# Fitting a helical minibinder to IscR

The site on IscR, an HTH-type transcriptional regulator from Alphaproteobacteria, mixes oily and aromatic side chains with polar and charged ones. A binder must cover the greasy surface without stranding polar groups away from water. The candidate here is a 69-residue minibinder with two helices. All structures and binding outcomes below are computed predictions, and none comes from an experiment.

Target sequence: MILGSKGRYAVMAMVEIAMQDNLGLPMSLDKIAIRQNIKLNYLEQIFMKLRKNGLVRSSKGPGGGYILNKNSAEISIASIVEAVEEPIKMVRCDNQPGMGCMPNGKRCVTHDLWDGLSNQIFIYLNSISLQDLSNNAKSL

Starting binder: SSSDDDDDDDDDDEEIQEMLDFLEEQMDALPAFHNFLKKNGVDAKKAQKAMKALQAKMEAFMKELRALQ

Folding the sequences together gives this model.
């Protein structure tokens, strides 16, 4: 799991969807693109991945757009980021079936460090739900 | 010995440096991501604790990678 601009944009867009879902309305990508200053084509690629991962579904009818496919309390920020960012861990070798860290004779210590980092990124992002963001819960 | 130095270091150091560069990108992205989450009403204490733990892990990882160079 990685921290990148694609994950951040996906979270921004999902918050827009969740806020509209609180009103019972779908949210169009055109509106998100304008409000967040994101190119529509880039946002379309993000939403293809979000839909494939079961986080949103398209809404048919007037206005079109997207709606949540799960309760916002059940959508962690980690799941959003994981859906749109490459699942390339920093580990390039070890614990892949059949290959491991063979290139350059890397010890398992680099793999363990990468796994530890990936887990900490997950813990950080998994500590936050989409509901936390969409309810506009100001610091309490 | 010059032969041992040439054989051991160049490919490993380049791979480790690529890992360090990627990790620096993650360290740079973290504050922007955290500030975005705070701006949208995330519980600051919980998220800040998790963010500080992540920063500490990234720093420890960079330290370990540099020791391998």
């Amino acid at each position: 799991m990685i921290l990148g601009s694609k994950g951040r944009y996906a979270v921004m867009a999902m918050v827009e969807i969740a806020m509209q879902d609180n009103l019972g309305l779908p949210m169009s990508l055109d509106k998100i693109a304008i409000r967040q200053n994101i190119k529509l084509n880039y946002l379309e690629q993000i939403f293809m991945k979000l839909r494939k991962n079961g986080l949103v579904r398209s809404s048919k009818g007037p206005g079109g757009g997207y709606i949540l496919n799960k309760n916002s309390a059940e959508i962690s920020i980690a799941s959003i980021v994981e859906a749109v960012e490459e699942p390339i861990k920093m580990v390039r070798c070890d614990n892949q079936p059949g290959m491991g860290c063979m290139p350059n004779g890397k010890r398992c210590v680099t793999h363990d460090l990468w796994d530890g980092l990936s887990n900490q990124i997950f813990i950080y992002l998994n500590s936050i739900s989409l509901q936390d963001l969409s309810n506009n819960a100001k610091s309490l | 010995s010059s032969s041992d130095d040439d054989d051991d270091d160049d490919d490993d150091d380049e791979e480790i440096q690529e890992m360090l560069d990627f990790l620096e990108e993650q360290m740079d992205a973290l504050p922007a991501f955290h500030n975005f989450l705070k701006k949208n009403g995330v519980d600051a204490k919980k998220a800040q604790k998790a963010m500080k733990a992540l920063q500490a892990k990234m720093e420890a990882f960079m330290k370990e990678l540099r020791a391998l160079q």

Each mutant is made from the running best, initially the starting binder, and compared with it. Changes are always in the binder and carry forward only where stated.

## L30->I and M58->L

L30, in helix 1, touches target L3 and Y124; M58, in helix 2, touches target L117 and I121. Is this mutant expected to keep, gain or lose binding?

Prediction: Likely to keep it. I30 only grazes target L3, and L58 retains target L117. The lost contacts seem dispensable here.

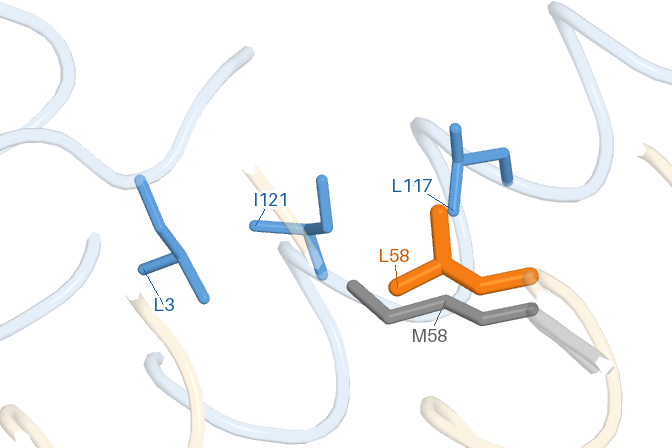
M58->L near target L3, L117 and I121, with the old side chain gray, the new one orange and target residues blue. In every panel, a dashed line is a polar contact in that particular model; the text counts only contacts that most of the models share.

## F33->A and E64->D

F33, in helix 1, nestles among target G7, R8, I77, V81 and L125; E64, in helix 2, meets target L113. Do these changes tighten or loosen the modelled complex?

Prediction: They loosen it, leaving no reliable placement for the binder. Removing the ring plausibly leaves a cavity, although the shorter acid could also contribute.

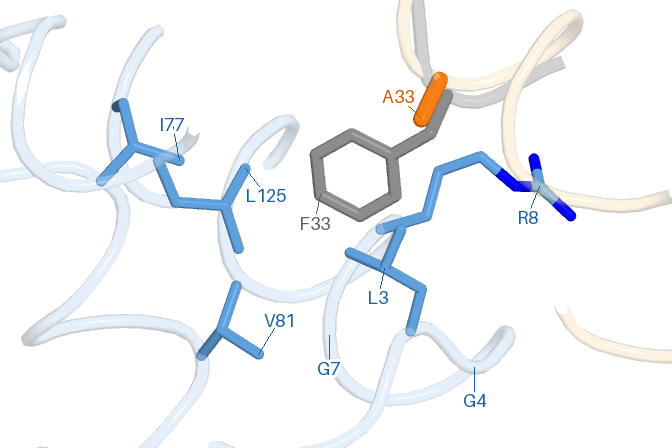
F33->A amid target G7, R8, I77, V81 and L125.

## F33->A and K57->R

The same ring is removed, while K57, lying against target G116 and Q120 from helix 2, becomes arginine. Does predicted binding drop?

Prediction: Yes, it drops, again without a dependable pose. F33->A is common to both losses and is the likelier cause, though neither mutant isolates it.

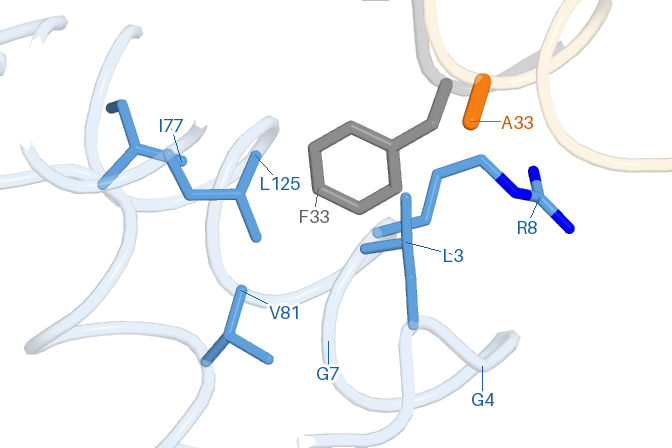
F33->A with target L3, R8, I77 and L125 nearby.

## D11->E

D11, early in helix 1, has no stable target contact. Is lengthening it enhancing, neutral or detrimental to computed affinity?

Prediction: Neutral. E11 also finds no steady partner, so keeping the charge probably changes little. Elsewhere, binder L65 gains target L113 and binder L37 loses target I128.

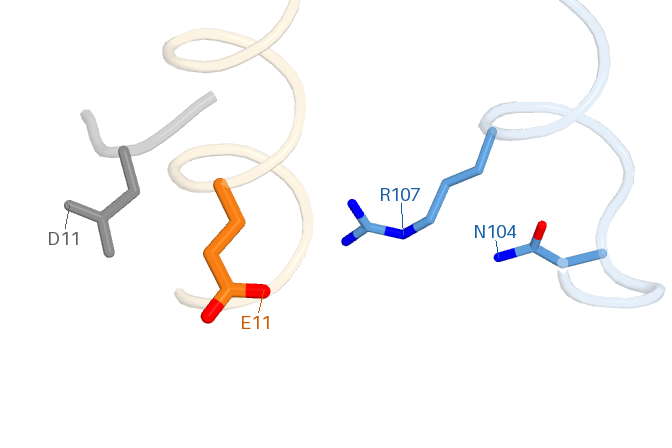
D11->E near target N104 and R107.

## A32->D

A32, in helix 1, just brushes target R8. With aspartate here, is predicted binding increased, decreased or unchanged?

Prediction: Unchanged. D32 makes no lasting contact, even with that arginine, and its charge presumably stays in water.

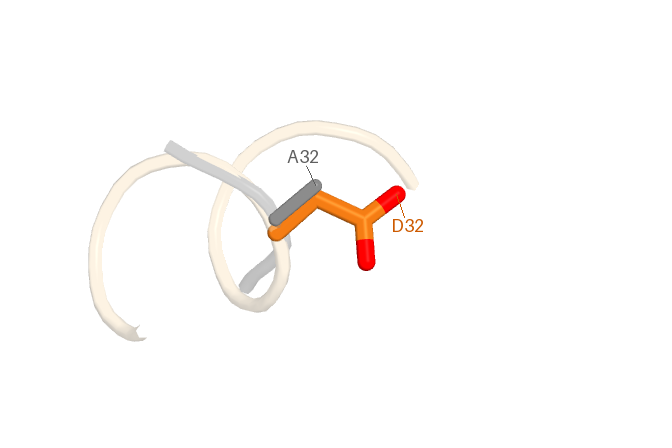
A32->D, with no target residue close enough to draw.

## D12->N and L65->V

D12, in helix 1, grazes target N104 and K106; L65, in helix 2, grazes target T110. Should we expect binding to be kept, gained or lost?

Prediction: Likely kept. N12 brushes target M102, and V65 brushes target T110 and L113. Such glancing contacts probably contribute little.

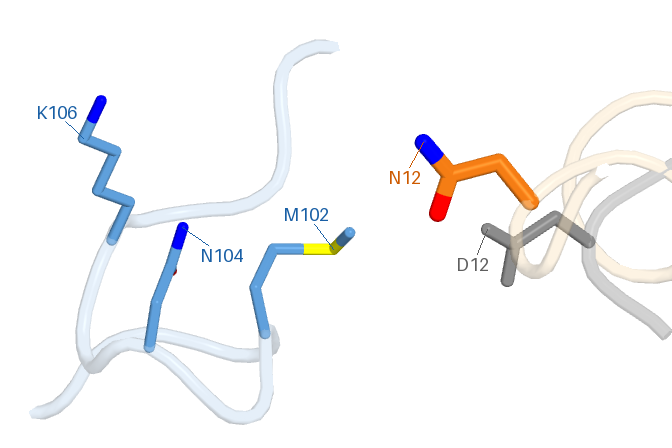
D12->N near target M102, N104 and K106.

## Q26->R

Q26, in helix 1, rests on target I2 and L3 and hydrogen bonds to the latter's backbone. Does arginine tighten or loosen the modelled complex?

Prediction: It loosens it, and the pose becomes uncertain. A longer, charged side chain may fit poorly where glutamine's neutral amide meets the backbone.

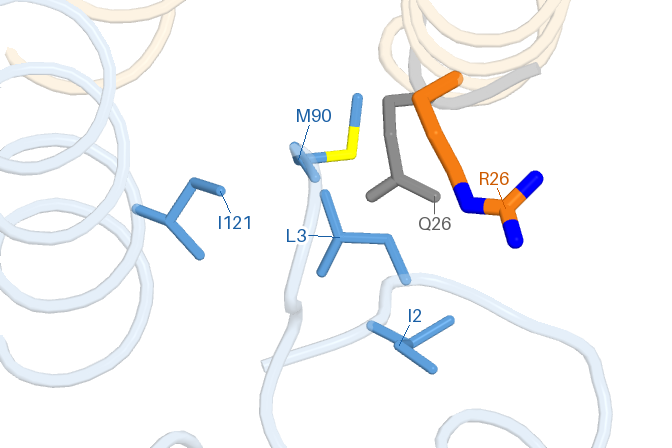
Q26->R beside target I2, L3, M90 and I121.

## M51->F

M51, in helix 2, leans on target Y124. Judge the phenylalanine mutant: does predicted binding drop?

Prediction: No, it climbs, and M51->F joins the running best. F51 meets the same tyrosine, while binder M19 loses target W114. A rigid ring may suit this aromatic partner better than flexible methionine does.

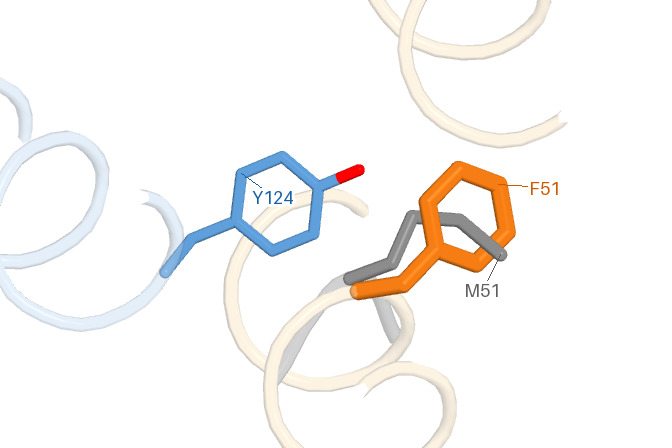
M51->F beside target Y124.

## L23->E

L23, in helix 1, lightly touches target L117. Is glutamate enhancing, neutral or detrimental to modelled affinity?

Prediction: Detrimental, with no trustworthy pose. The faint original contact does not explain this, but a charge beside oily surface may be costly.

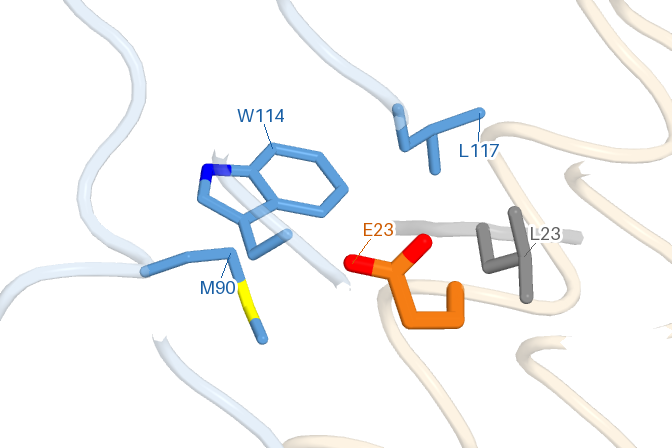
L23->E near target M90, W114 and L117.

## F51->M and L54->R

In helix 2, F51 touches target Y124, and L54 sits against target Q120, I121 and Y124. Is predicted binding increased, decreased or unchanged?

Prediction: Decreased, and the binder cannot be placed reliably. Methionine undoes the earlier gain but previously allowed a defined interface, so burying arginine probably adds harm.

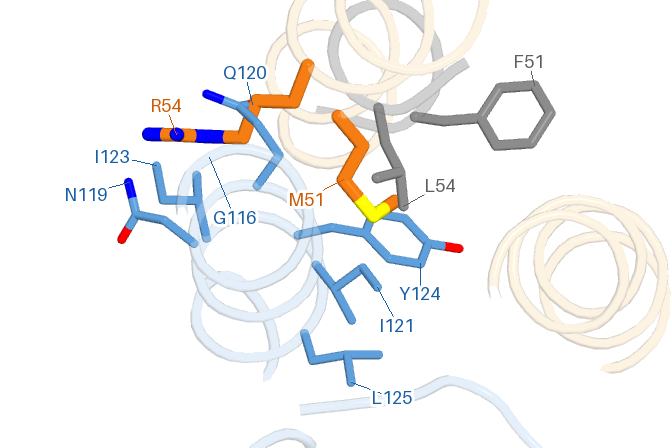
L54->R and F51->M laid onto the earlier pose, near target Q120, I121 and Y124.

## F33->D and F36->R

In helix 1, F33 now touches target L3, R8, I77, V81 and L125, while F36 covers target V11 and M12. Is the mutant expected to keep, gain or lose binding?

Prediction: Likely to lose it. No convincing pose emerges. Charges probably replace rings poorly on this largely hydrophobic patch, though their separate effects are unknown.

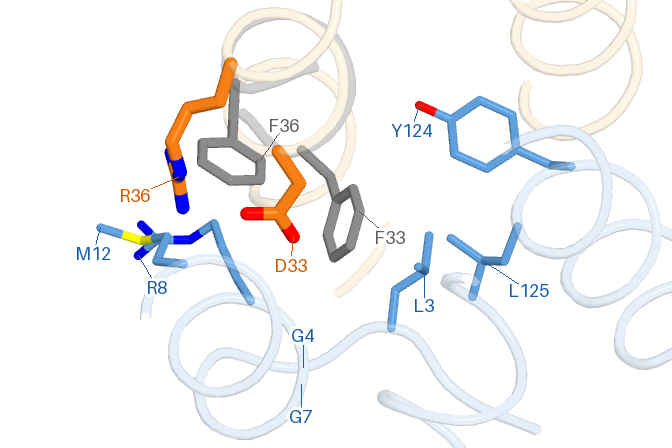
F33->D and F36->R laid onto the earlier pose, near target L3, R8, M12 and L125.

## N40->K

N40, late in helix 1, contacts target L133. Does lysine tighten or loosen the modelled complex?

Prediction: It tightens it greatly, and N40->K carries forward. K40 keeps target L133 and, along with binder F36, reaches target V15. Binder Q26 trades target I2 and L3 for a hydrogen bond to target R8, and binder F22 loses target I88. Lysine's long stem may help in this setting, but the contacts do not clearly explain so large a gain.

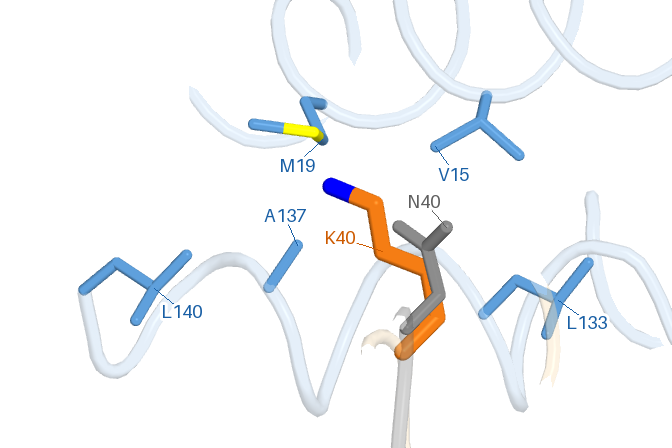
N40->K near target V15, M19 and L133.

## F33->Y

F33 currently lies against target R8, V11 and Y124. Tyrosine adds a hydroxyl to its ring: does predicted binding drop?

Prediction: Yes, it drops. Y33 touches target L3, R8 and L125 and hydrogen bonds to that arginine's backbone. Among other shifts, binder D12 gains a salt bridge to target K106 and binder F36 loses target V15. The new bonds may not repay the cost of taking a hydroxyl out of water.

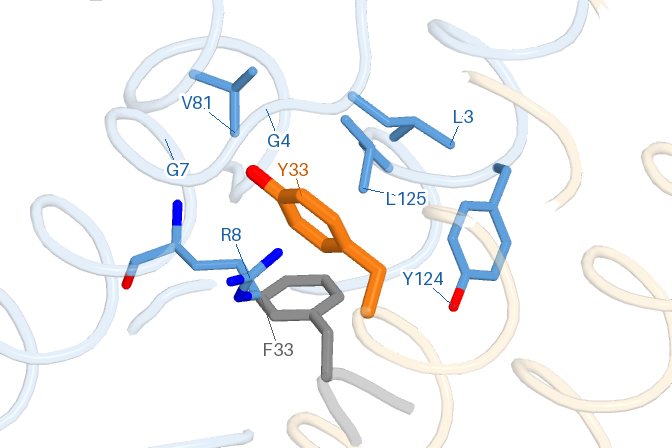
F33->Y among target L3, R8, Y124 and L125.

## F22->L and L30->F

In helix 1, F22 contacts target I2, G4 and W114, while L30 now only skims target L3 and Y124. Is the pair enhancing, neutral or detrimental to computed affinity?

Prediction: Enhancing, and both changes are kept. L22 meets target I88 and W114, and F30 spans target L3, I121, Y124 and L125. Binder Q26 regains its backbone hydrogen bond to target L3. The larger F30 plausibly fills spare room, but either change could be responsible.

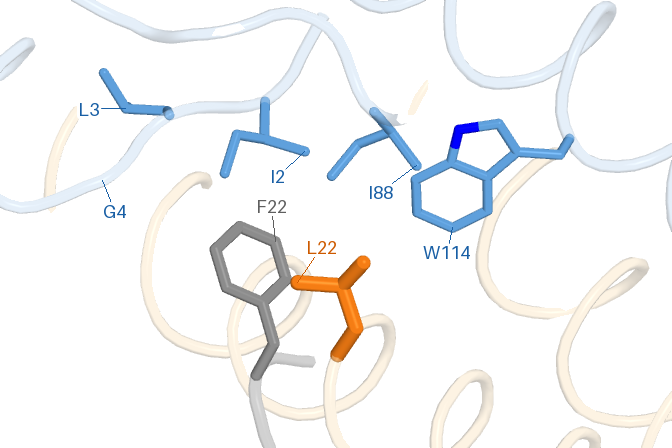
F22->L near target I2, I88 and W114.

## L37->V and F61->N

L37, in helix 1, touches target I128 and L133; F61, in helix 2, covers target L113, W114 and L117. Is predicted binding increased, decreased or unchanged?

Prediction: Increased, and both enter the running best. V37 keeps the same partners, while N61 touches target L113 and hydrogen bonds to its backbone. Binder M19 and L65 gain target W114 and L113, respectively. The bond and repacking may offset the lost ring, though neither change is tested alone.

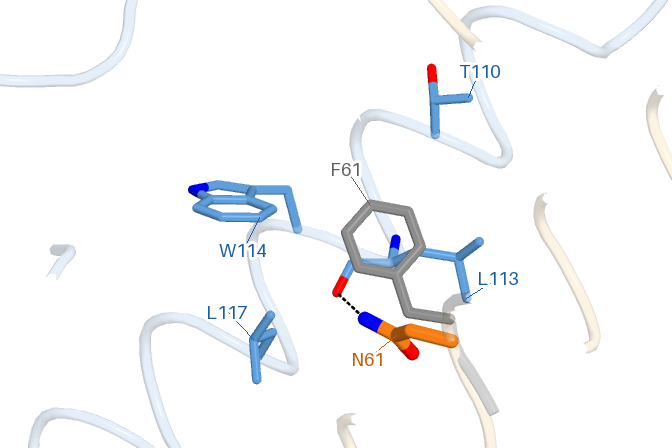
F61->N beside target T110, L113, W114 and L117.

## E15->K and E64->L

E15, in helix 1, forms a salt bridge with target R107; E64 rests on target L113. Is binding expected to be kept, gained or lost?

Prediction: Likely kept. K15 merely brushes target R92, C93, C108 and T110, and L64 stays on target L113. The bridge may be worth little, as is common for ion pairs exposed to water.

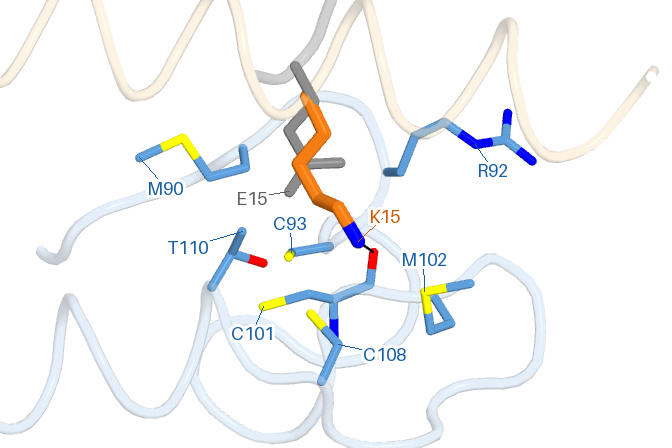
E15->K near target R92, C93, C108 and T110.

## D11->E in a different background

D11 still lacks a steady target partner. Does glutamate now tighten or loosen the modelled complex?

Prediction: Neither. E11 grazes target R92, and binder D12 loses its salt bridge to target R107, again suggesting that these ion pairs add little individually.

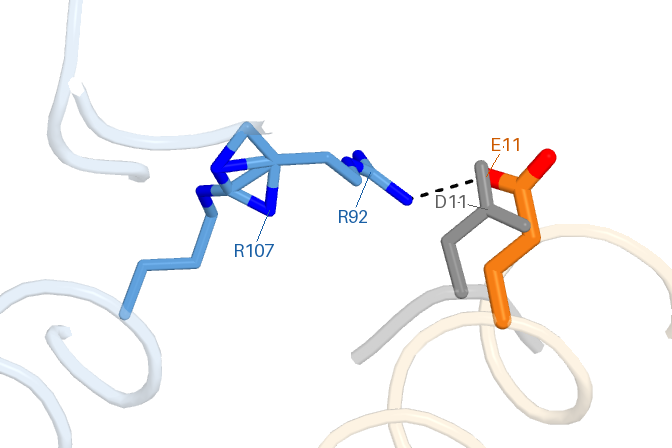
D11->E near target R92 and R107.

## K40->N and A53->K

K40 now touches only target L133; A53, in helix 2, skims target Q120. Judge this mutant: does predicted binding drop?

Prediction: No, it holds steady, and the running best stands. N40 and K53 keep those respective contacts. Lysine's earlier advantage at position 40 may depend on its surroundings, or K53 may compensate.

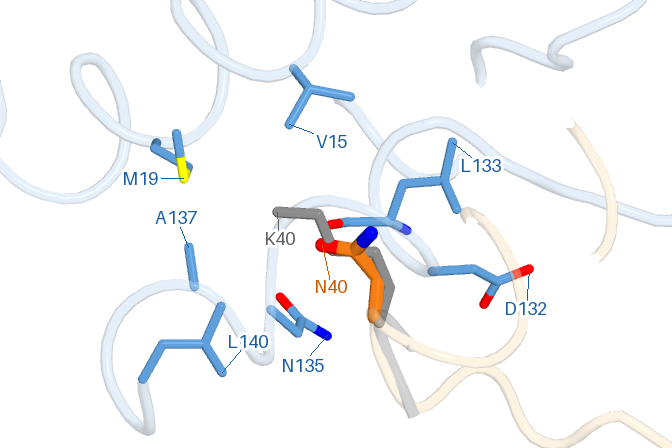
K40->N near target V15, D132 and L133.

## What the target asks of a binder

The overall best carries F22->L, L30->F, L37->V, N40->K, M51->F and F61->N, and is predicted to bind far better than the start, with a confidently modelled interface.

Final binder: SSSDDDDDDDDDDEEIQEMLDLLEEQMDAFPAFHNFVKKKGVDAKKAQKAFKALQAKMEANMKELRALQ

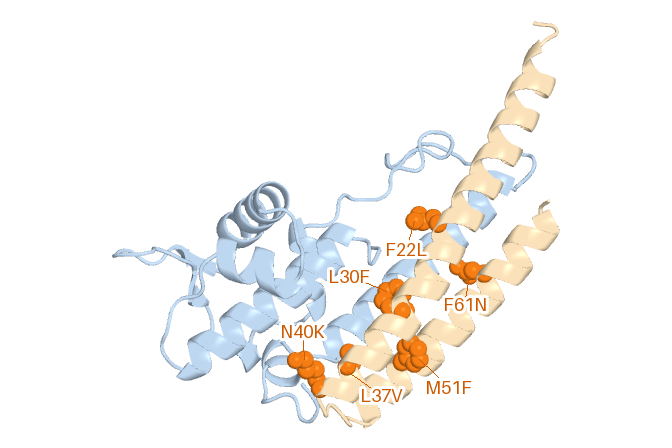
The final complex, with the target pale blue, the binder pale orange and side chains that differ from the start as orange spheres.

The predictions favor a hydrophobic core around target L3, I121, Y124 and L125, supplied by binder F30, F33, F51 and L54. Binder F36 and V37 extend it toward target L133, while binder M19 and L22 cover target W114. Neutral amides at binder positions 26 and 61 reach the target's backbone. Lysine is favored at binder position 40, though its benefit appears conditional.

Binder positions 11, 12, 15 and 32 tolerate the changes tried. The predictions disfavor arginine at 26, glutamate at 23 and even an added hydroxyl at 33. On the less direct evidence of paired changes, they also favor keeping the ring at 33 and keeping charge away from 33, 36 and 54.